# Point mutations in a minibinder against RecO

The starting design is a helical minibinder of 76 residues, modelled against the DNA repair protein RecO from the Patescibacteria group. Nothing described here was made or assayed, so structures and binding effects alike are computed.

Target sequence: MLLKTQGIIIKKANLGEADRLLTIYTEDFGKILVKAKSVRKNQAKLKGHLELFLHNHLMIAPGRGLDIITGAETIEGFSYLHQDLSSLAASYYLSELIDKLISDSEKDINIWPLLLNSLQEFNRPNQPIKTIINNFENRLLEFLGYGCEQKDPVCFIESFLKEELNSKYFLQRVNHLVK

Starting design: MERLKALLKSGKDKELAAAMASYLFLKAPKDKDAQRDYAEAMLQMLQAGMDKEFFNIFRYAETPEGSKEYEKIVNQ

The two are predicted to dock like this:
């Protein structure tokens, strides 16, 4: 059965010679893991649509193991976000939070718009990126049931995960660059 | 600087380029123009999809051990 949803690819990895493994946060199914077949070959029609941090319409078909992405149409490409180091670093950081804190493949009416709106704000900033990140951290923890507001969300998250967030160090260094 | 630009153009040895860029960025704390040049190099690496390896390399470059190791690479 073909599934249709909006989604944002938050992680990708090579799978074999020509395929990719994609982690996607979706509007209708939460965080999912899918395969993109032959997308690394020349002339792949989906290649440009299956990149990180694009807001897409997606079509997903059943596979033997993993489901397979069969269609993608980009709704918004977030071009400023991809051209701005601080915004791109922040997007990687939010993606790491989603990837490590969310394990369920269930629809979440709060987390999908939180992620989408945060990327839109990175793409058209009208407040400091640090403020957008702090809001995301606190709202995500609230929606996951860890309370309304933490004094140090990063410290809380790393203690819960028992590991350090890899993208945090770079993000902290680039947030002080003057534009 | 010129070595780093050559590595980025060739597209070879992306880990070496990441190590050099990270070290040079971290060592230029009061020279905002130099920091922006190295930040642009790092942007190109992230745009090219060198994400997980880059963040690990940058994190290592901040440690005393990593800084010392990458200094040798830059000074070669």
């Amino acid at each position: 059965m073909l599934l249709k949803t909006q989604g944002i690819i938050i992680k990708k990895a090579n799978l074999g010679e020509a395929d990719r493994l994609l982690t996607i946060y979706t509007e209708d199914f939460g965080k999912i893991l899918v395969k993109a077949k032959s997308v690394r070959k020349n002339q792949a029609k989906l290649k440009g649509h299956l990149e990180l941090f694009l807001h897409n319409h997606l079509m997903i078909a059943p596979g033997r193991g993993l489901d397979i992405i069969t269609g993608a149409e980009t709704i918004e490409g977030f071009s400023y976000l991809h051209q701005d180091l601080s915004s791109l670093a922040a997007s990687y950081y939010l993606s790491e939070l989603i990837d490590k804190l969310i394990s369920d493949s269930e629809k979440d009416i709060n987390i999908w718009p939180l992620l989408l709106n945060s990327l839109q704000e990175f793409n058209r900033p009208n407040q400091p990126i640090k403020t957008i990140i702090n809001n995301f951290e606190n709202r995500l923890l609230e929606f996951l049931g860890y309370g309304c507001e933490q004094k140090d969300p990063v410290c809380f998250i790393e203690s819960f995960l028992k590991e350090e967030l890899n993208s945090k160090y770079f993000l902290q260094r680039v947030n002080h660059l003057v534009k | 600087m010129e070595r780093l630009k050559a590595l980025l153009k060739s597209g070879k040895d992306k880990e070496l380029a990441a190590a050099m860029a990270s070290y040079l960025f971290l060592k230029a704390p009061k020279d905002k123009d130099a920091q922006r040049d190295y930040a642009e190099a790092m942007l190109q690496m992230l745009q090219a999809g060198m994400d997980k390896e880059f963040f690990n390399i940058f994190r290592y470059a901040e440690t005393p051990e990593g800084s010392k190791e990458y200094e040798k690479i830059v000074n070669q």

The binder sits against a largely nonpolar, helical surface of the target. From its second helix, F25 and L26 reach the target's R173, and F25 also meets L177. From the third, A39, M42, L43 and L46 cover the target's L85, L88, Y92 and F170. The fourth sets F54, F55 and F58 around the target's F170, rests D51 against its Y92, and forms salt bridges from R59 and E62 to its E164 and R173, respectively. Each variant below carries one binder mutation and is compared with the best design so far.

1. E62L replaces the fourth-helix glutamate that pairs with the target's R173. The mutation is predicted to improve binding. The salt bridge is gone, but L62 lies against the target's Y169, and the binder's R59 adds a contact with the target's N166. An exposed ion pair competes with water, so covering an aromatic ring with leucine may be worth more here. E62L is carried forward.

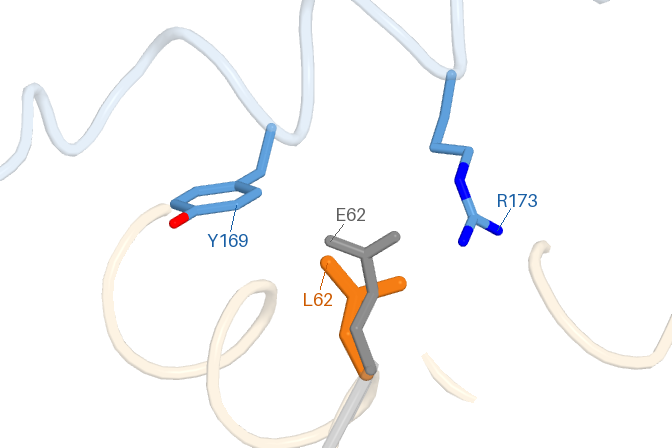
E62L with the target's Y169 and R173; in the close-ups, the old side chain is gray, the new one orange and target residues blue. The close-ups each come from a single predicted structure, whose polar contacts are dashed; the description keeps to bonds found in a majority of the models.

2. F54W enlarges a fourth-helix ring that touches the target's F170. With this mutation, the binder is expected to bind much less strongly. No reliable binding mode emerges, so new contacts cannot be described. The indole may be too bulky for the space beside the target's ring, and F54 is kept.

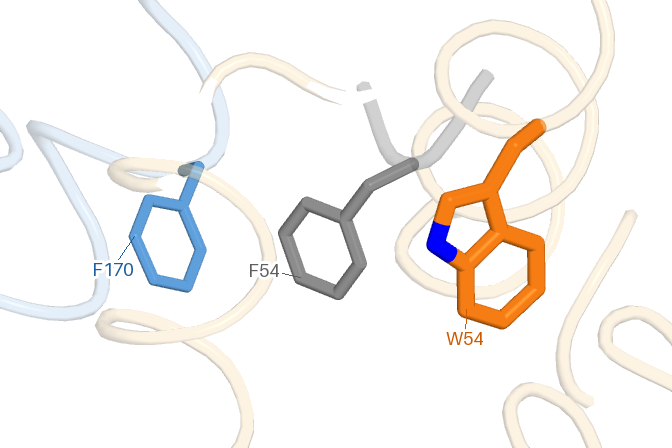
F54W with the target's F170.

3. F58Y adds a hydroxyl to the fourth-helix ring that lies against the target's Y169, F170 and R173. Bearing this substitution, the binder has far weaker predicted binding and cannot be placed with confidence. The hydroxyl may lack either room or a hydrogen-bond partner among these side chains. F58 stays.

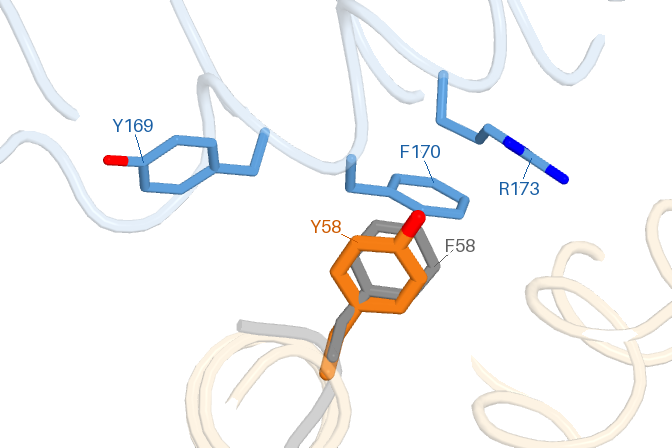
F58Y with the target's Y169, F170 and R173.

4. F54L puts a smaller, aliphatic residue in place of the ring next to the target's F170. The predicted effect is much weaker binding, and the modelled complex is uncertain. Since tryptophan also fares poorly, the position seems to need the size and flat shape of phenylalanine, beyond simple hydrophobicity. The mutation is dropped.

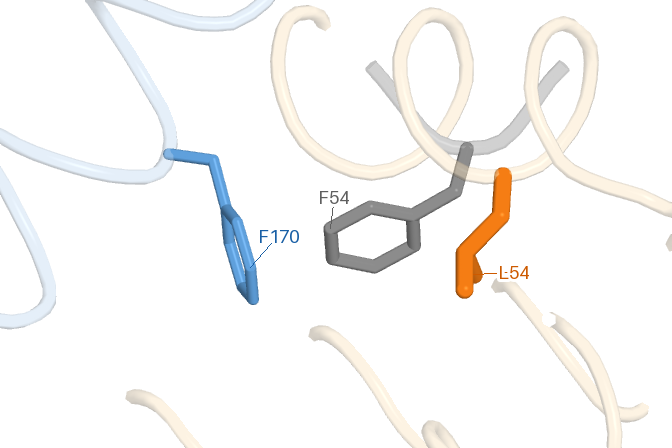
F54L with the target's F170.

5. F55L changes the fourth-helix residue that spans the target's Y92, N166, S167 and F170. It is predicted to impair binding severely, leaving no dependable arrangement of the two chains. Leucine is shorter and has no aromatic face, so it probably cannot bridge the target's Y92 and F170 as the ring does. F55 is retained.

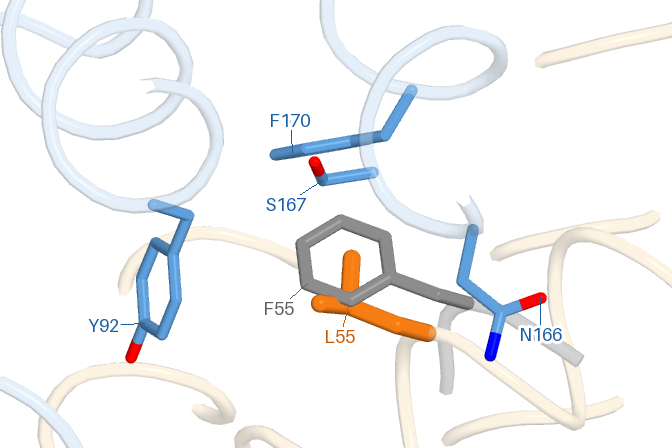
F55L with the target's Y92, N166, S167 and F170.

6. G49Q adds a side chain in the loop between the third and fourth helices, where glycine only grazes the target's K12. If the binder carries this mutation, its expected binding is far weaker, and its position on the target is unresolved. So faint a contact does not explain the loss. Glycine allows backbone angles that are costly for other residues, and this turn may need them. G49 remains.

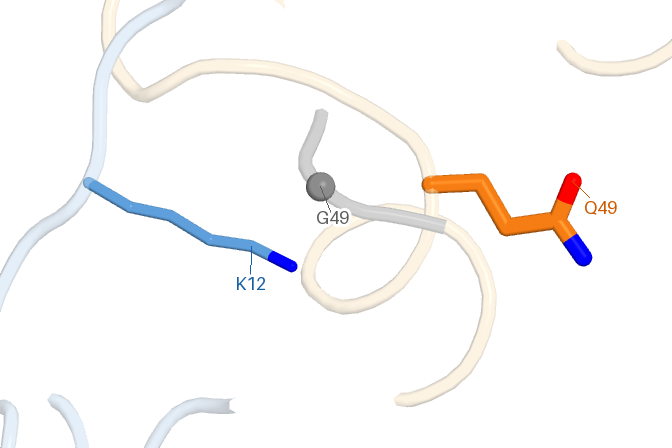
G49Q with the target's K12.

7. L46H alters a third-helix leucine that touches the target's L88, Y92 and F170 and hydrogen-bonds to that tyrosine through its own backbone. The histidine variant is predicted to bind much more weakly, with no trustworthy placement. Burying a polar imidazole among these residues probably costs hydration that the site cannot repay. L46 is kept.

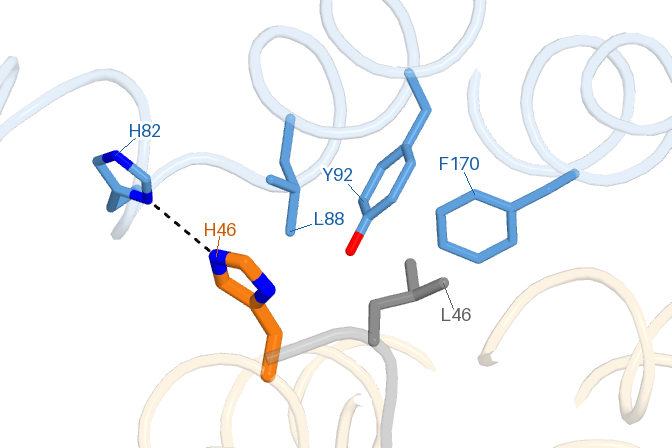
L46H with the target's H82, L88, Y92 and F170.

8. F25N swaps the second-helix ring lying along the target's R173 and L177 for a small amide. The predicted effect is a large loss of binding, and no well-defined complex results. Asparagine offers little nonpolar surface to leucine or to the arginine's hydrocarbon stem, and it is also a poor helix former. Either could contribute, and the mutation is set aside.

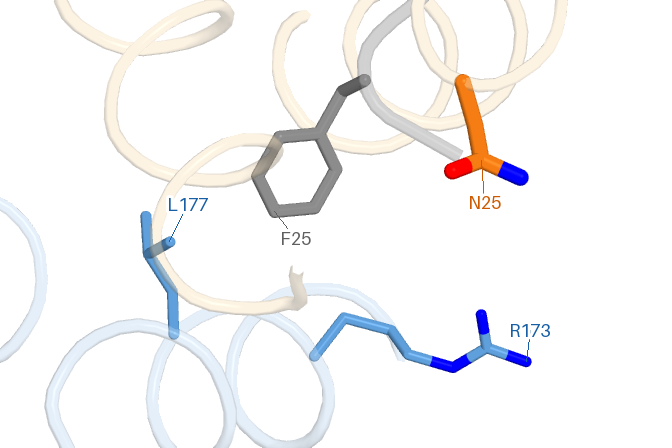
F25N with the target's R173 and L177.

9. K32L replaces a third-helix lysine that has no lasting contact with the target. The mutation is predicted to improve binding greatly. L32 makes no persistent contact either, but the binder settles differently, and its F25 gains the target's L85, V174 and V178. In exchange, the binder's L43 leaves the target's L85, its L46 leaves F170, and its Q47 loses a hydrogen bond to the backbone of H82. The benefit appears indirect: leucine may alter the binder's own packing so that F25 sits better among nonpolar residues, although the contacts do not show how. The design with E62L and K32L becomes the best design so far.

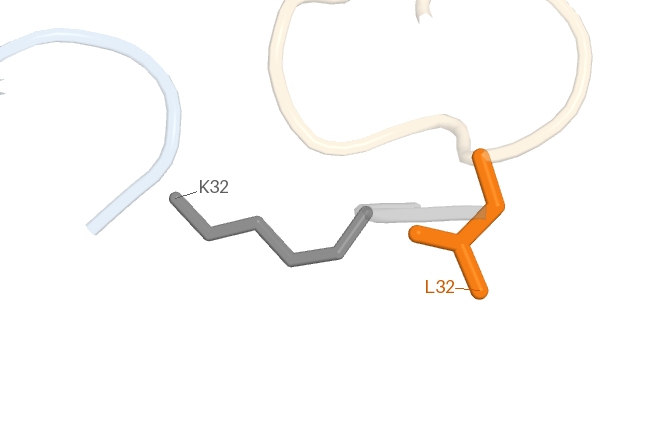
K32L, with no target residue near enough to be drawn.

10. A48Q lengthens a third-helix residue whose backbone hydrogen-bonds to the target's N14. With this mutation, the binder is expected to bind far less strongly. The hydrogen bond disappears and the binder moves, its F25 leaving the target's L85 and V178 and returning to R173. Glutamine may be too large to let the backbone approach this target strand. A48 stays.

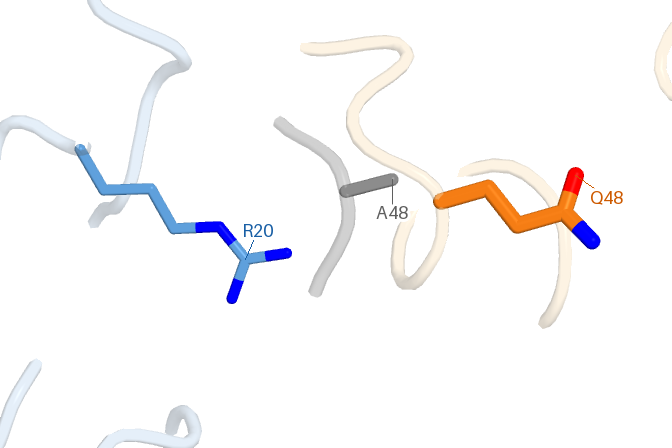
A48Q with the target's R20.

11. F58Y is now made in the design containing K32L, where F58 still touches the target's Y169, F170 and R173. Bearing tyrosine, the binder has much weaker computed binding. This time a complex can be described: Y58 keeps the target's Y169 and F170 but loses R173. The binder's F25 also loses the target's V174 and V178, and its K30 no longer hydrogen-bonds to the backbone of the target's K179. The hydroxyl seems to disturb the fit well beyond its own site, and F58 is again kept.

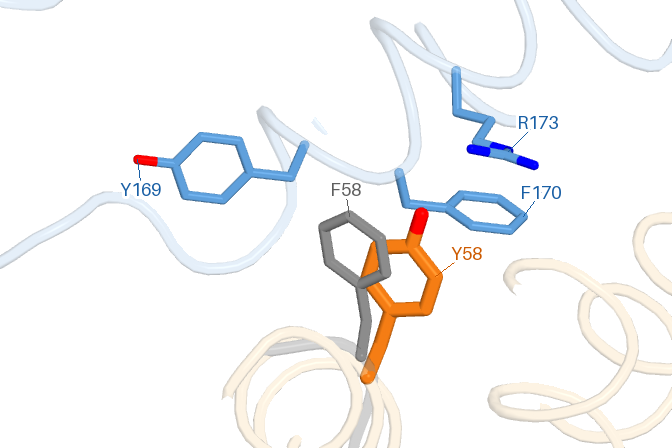
F58Y with the target's Y169, F170 and R173.

12. M42L puts a branched side chain in the third helix, where methionine reaches the target's L88, Y92 and F170. The expected effect is that binding becomes far weaker. Of those partners, L42 holds only F170. The binder shifts, and although its L43 and L46 gain contacts, its F25 loses the target's L85, V174 and V178. Methionine's length and flexibility probably let it fill a space that leucine cannot. The mutation is not adopted.

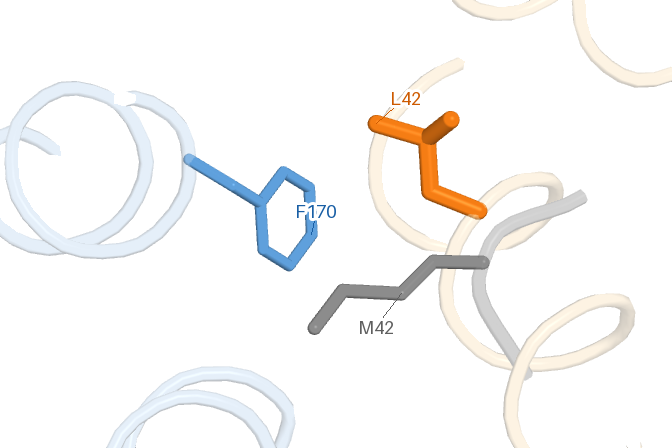
M42L with the target's F170.

13. F58W places a larger ring system at the position touching the target's Y169, F170 and R173. It is predicted to weaken binding sharply, and the model gives no credible binding mode. Tryptophan and tyrosine both add bulk and a polar group, which suggests a snug site suited to a plain phenyl ring. F58 is retained.

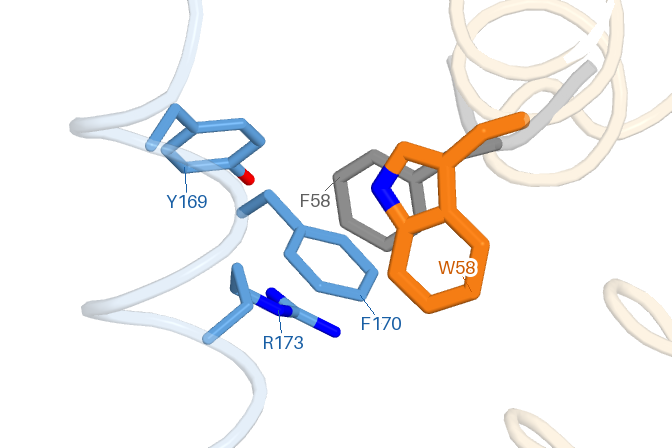
F58W with the target's Y169, F170 and R173.

14. A48G removes the methyl group from the residue whose backbone bonds to the target's N14. If the binder is mutated this way, it is expected to bind much less strongly. The bond is lost as the binder repositions, and its P29, K30 and Q35 part from the target's L177, K179 and V178, respectively. A salt bridge from its R59 to the target's E164 does not compensate. Glycine may loosen the helix end, so alanine plausibly succeeds by being both small and helix-favoring. A48 remains.

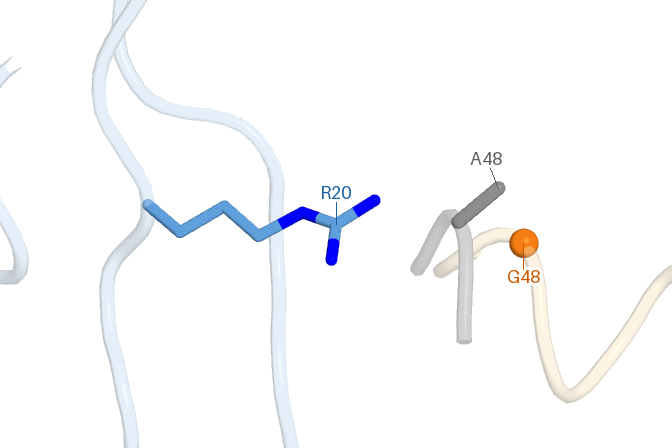
A48G with the target's R20.

15. D51E lengthens by one methylene a fourth-helix aspartate that touches and hydrogen-bonds to the target's Y92. Bearing glutamate, the binder shows a large drop in predicted binding. E51 of the binder still touches the tyrosine, but the hydrogen bond is missing. With charge unchanged, the likely cause is a carboxylate held at the wrong distance or angle. D51 is kept.

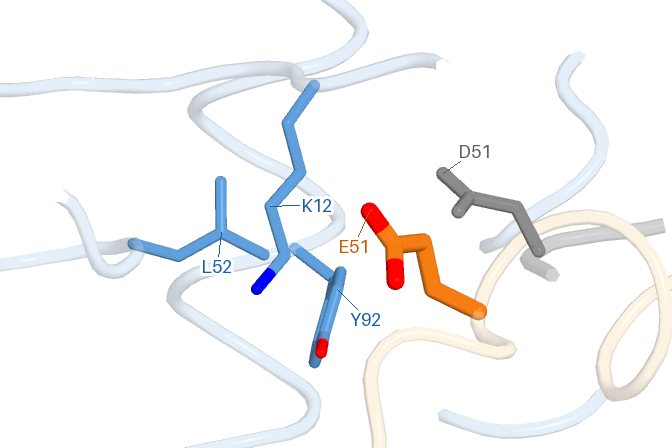
D51E with the target's K12, L52 and Y92.

16. A39M extends a small third-helix residue that rests against the target's L85. The predicted effect is weaker binding, though the loss is smaller than in the preceding variant. M39 reaches widely, touching the target's H82, Q83, D84, L85 and L88. However, the binder's F25, Q35 and M42 lose the target's V174, V178 and Y92, respectively. The longer side chain may act as a wedge, gaining local contact at the expense of its neighbors. A39 stays.

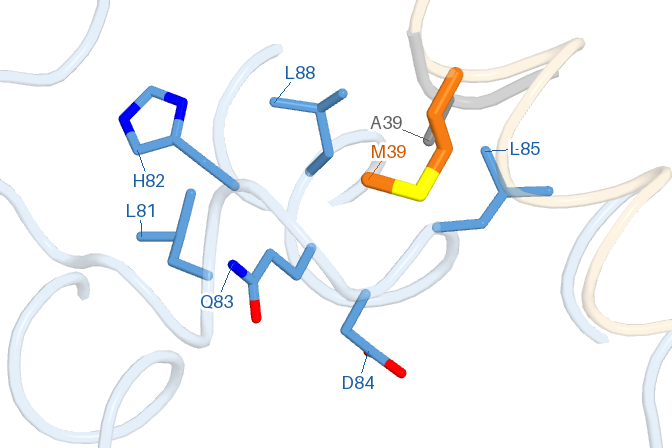
A39M with the target's L81, H82, Q83, D84, L85 and L88.

17. L62T shortens the fourth-helix residue that covers the target's Y169. The mutation is predicted to impair binding greatly. T62 has no consistent partner on the target, and the binder shifts, with its F25 losing the target's L85 and V178 and its P29 losing L177. Neither threonine nor the original glutamate engages the tyrosine, which supports a preference for a nonpolar side chain with sufficient reach. L62 is retained.

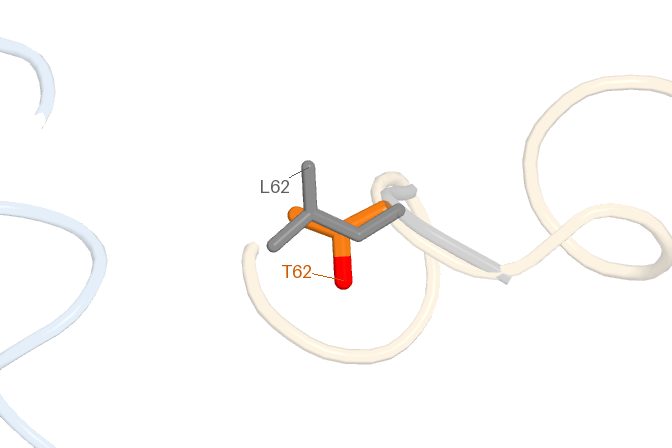
L62T, with no target residue near enough to be drawn.

18. P29A changes the proline in the loop between the second and third helices, which touches the target's L177. With alanine here, the binder is expected to bind far more weakly. A29 does not maintain the contact, and the binder moves so that its F25 loses the target's L85, V174 and V178, while its L43 and L46 gain contacts. Proline probably both supplies nonpolar surface and stiffens the loop following F25. The mutation is discarded.

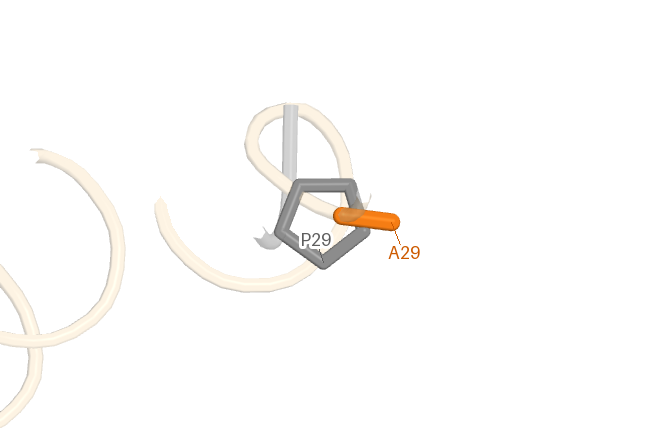
P29A, with no target residue near enough to be drawn.

The best design overall carries E62L and K32L. Its predicted binding is far stronger than that of the starting design, and its interface is modelled with confidence.

Final design: MERLKALLKSGKDKELAAAMASYLFLKAPKDLDAQRDYAEAMLQMLQAGMDKEFFNIFRYALTPEGSKEYEKIVNQ

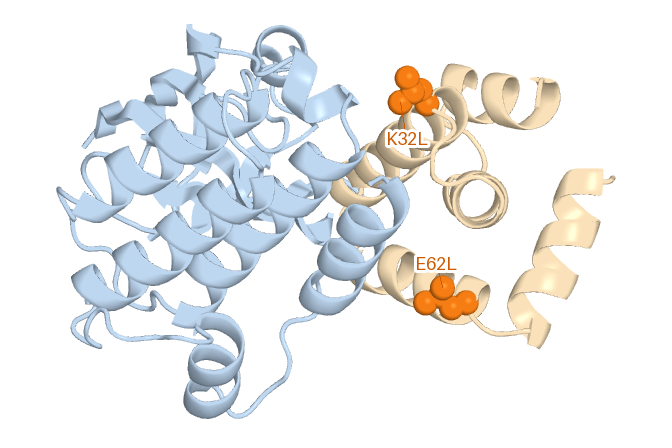
The final complex, with the target pale blue, the binder pale orange and the side chains that differ from the start as orange spheres.

The predictions favor a binder that covers two adjoining nonpolar patches with closely fitted side chains. Around the target's Y92, Y169 and F170, they favor phenylalanine at binder positions 54, 55 and 58, flexible methionine at 42, and leucine at 46 and 62. At the target's L85, V174, L177 and V178, they favor a well-seated binder F25, supported by P29, a small residue at 39 and, apparently indirectly, leucine at 32. Toward the edge, they favor exact geometry in the binder: aspartate at 51 to hydrogen-bond to the target's Y92, alanine at 48 to present its backbone to the target's N14, and glycine at 49 in the turn.

The same predictions argue against polar replacements for the nonpolar contact residues, against resizing the rings at 54, 55 and 58, and against adding bulk at 39, 48 or 49. Even conservative swaps can be costly in the models, and new contacts elsewhere do not make up for unseating the binder's F25.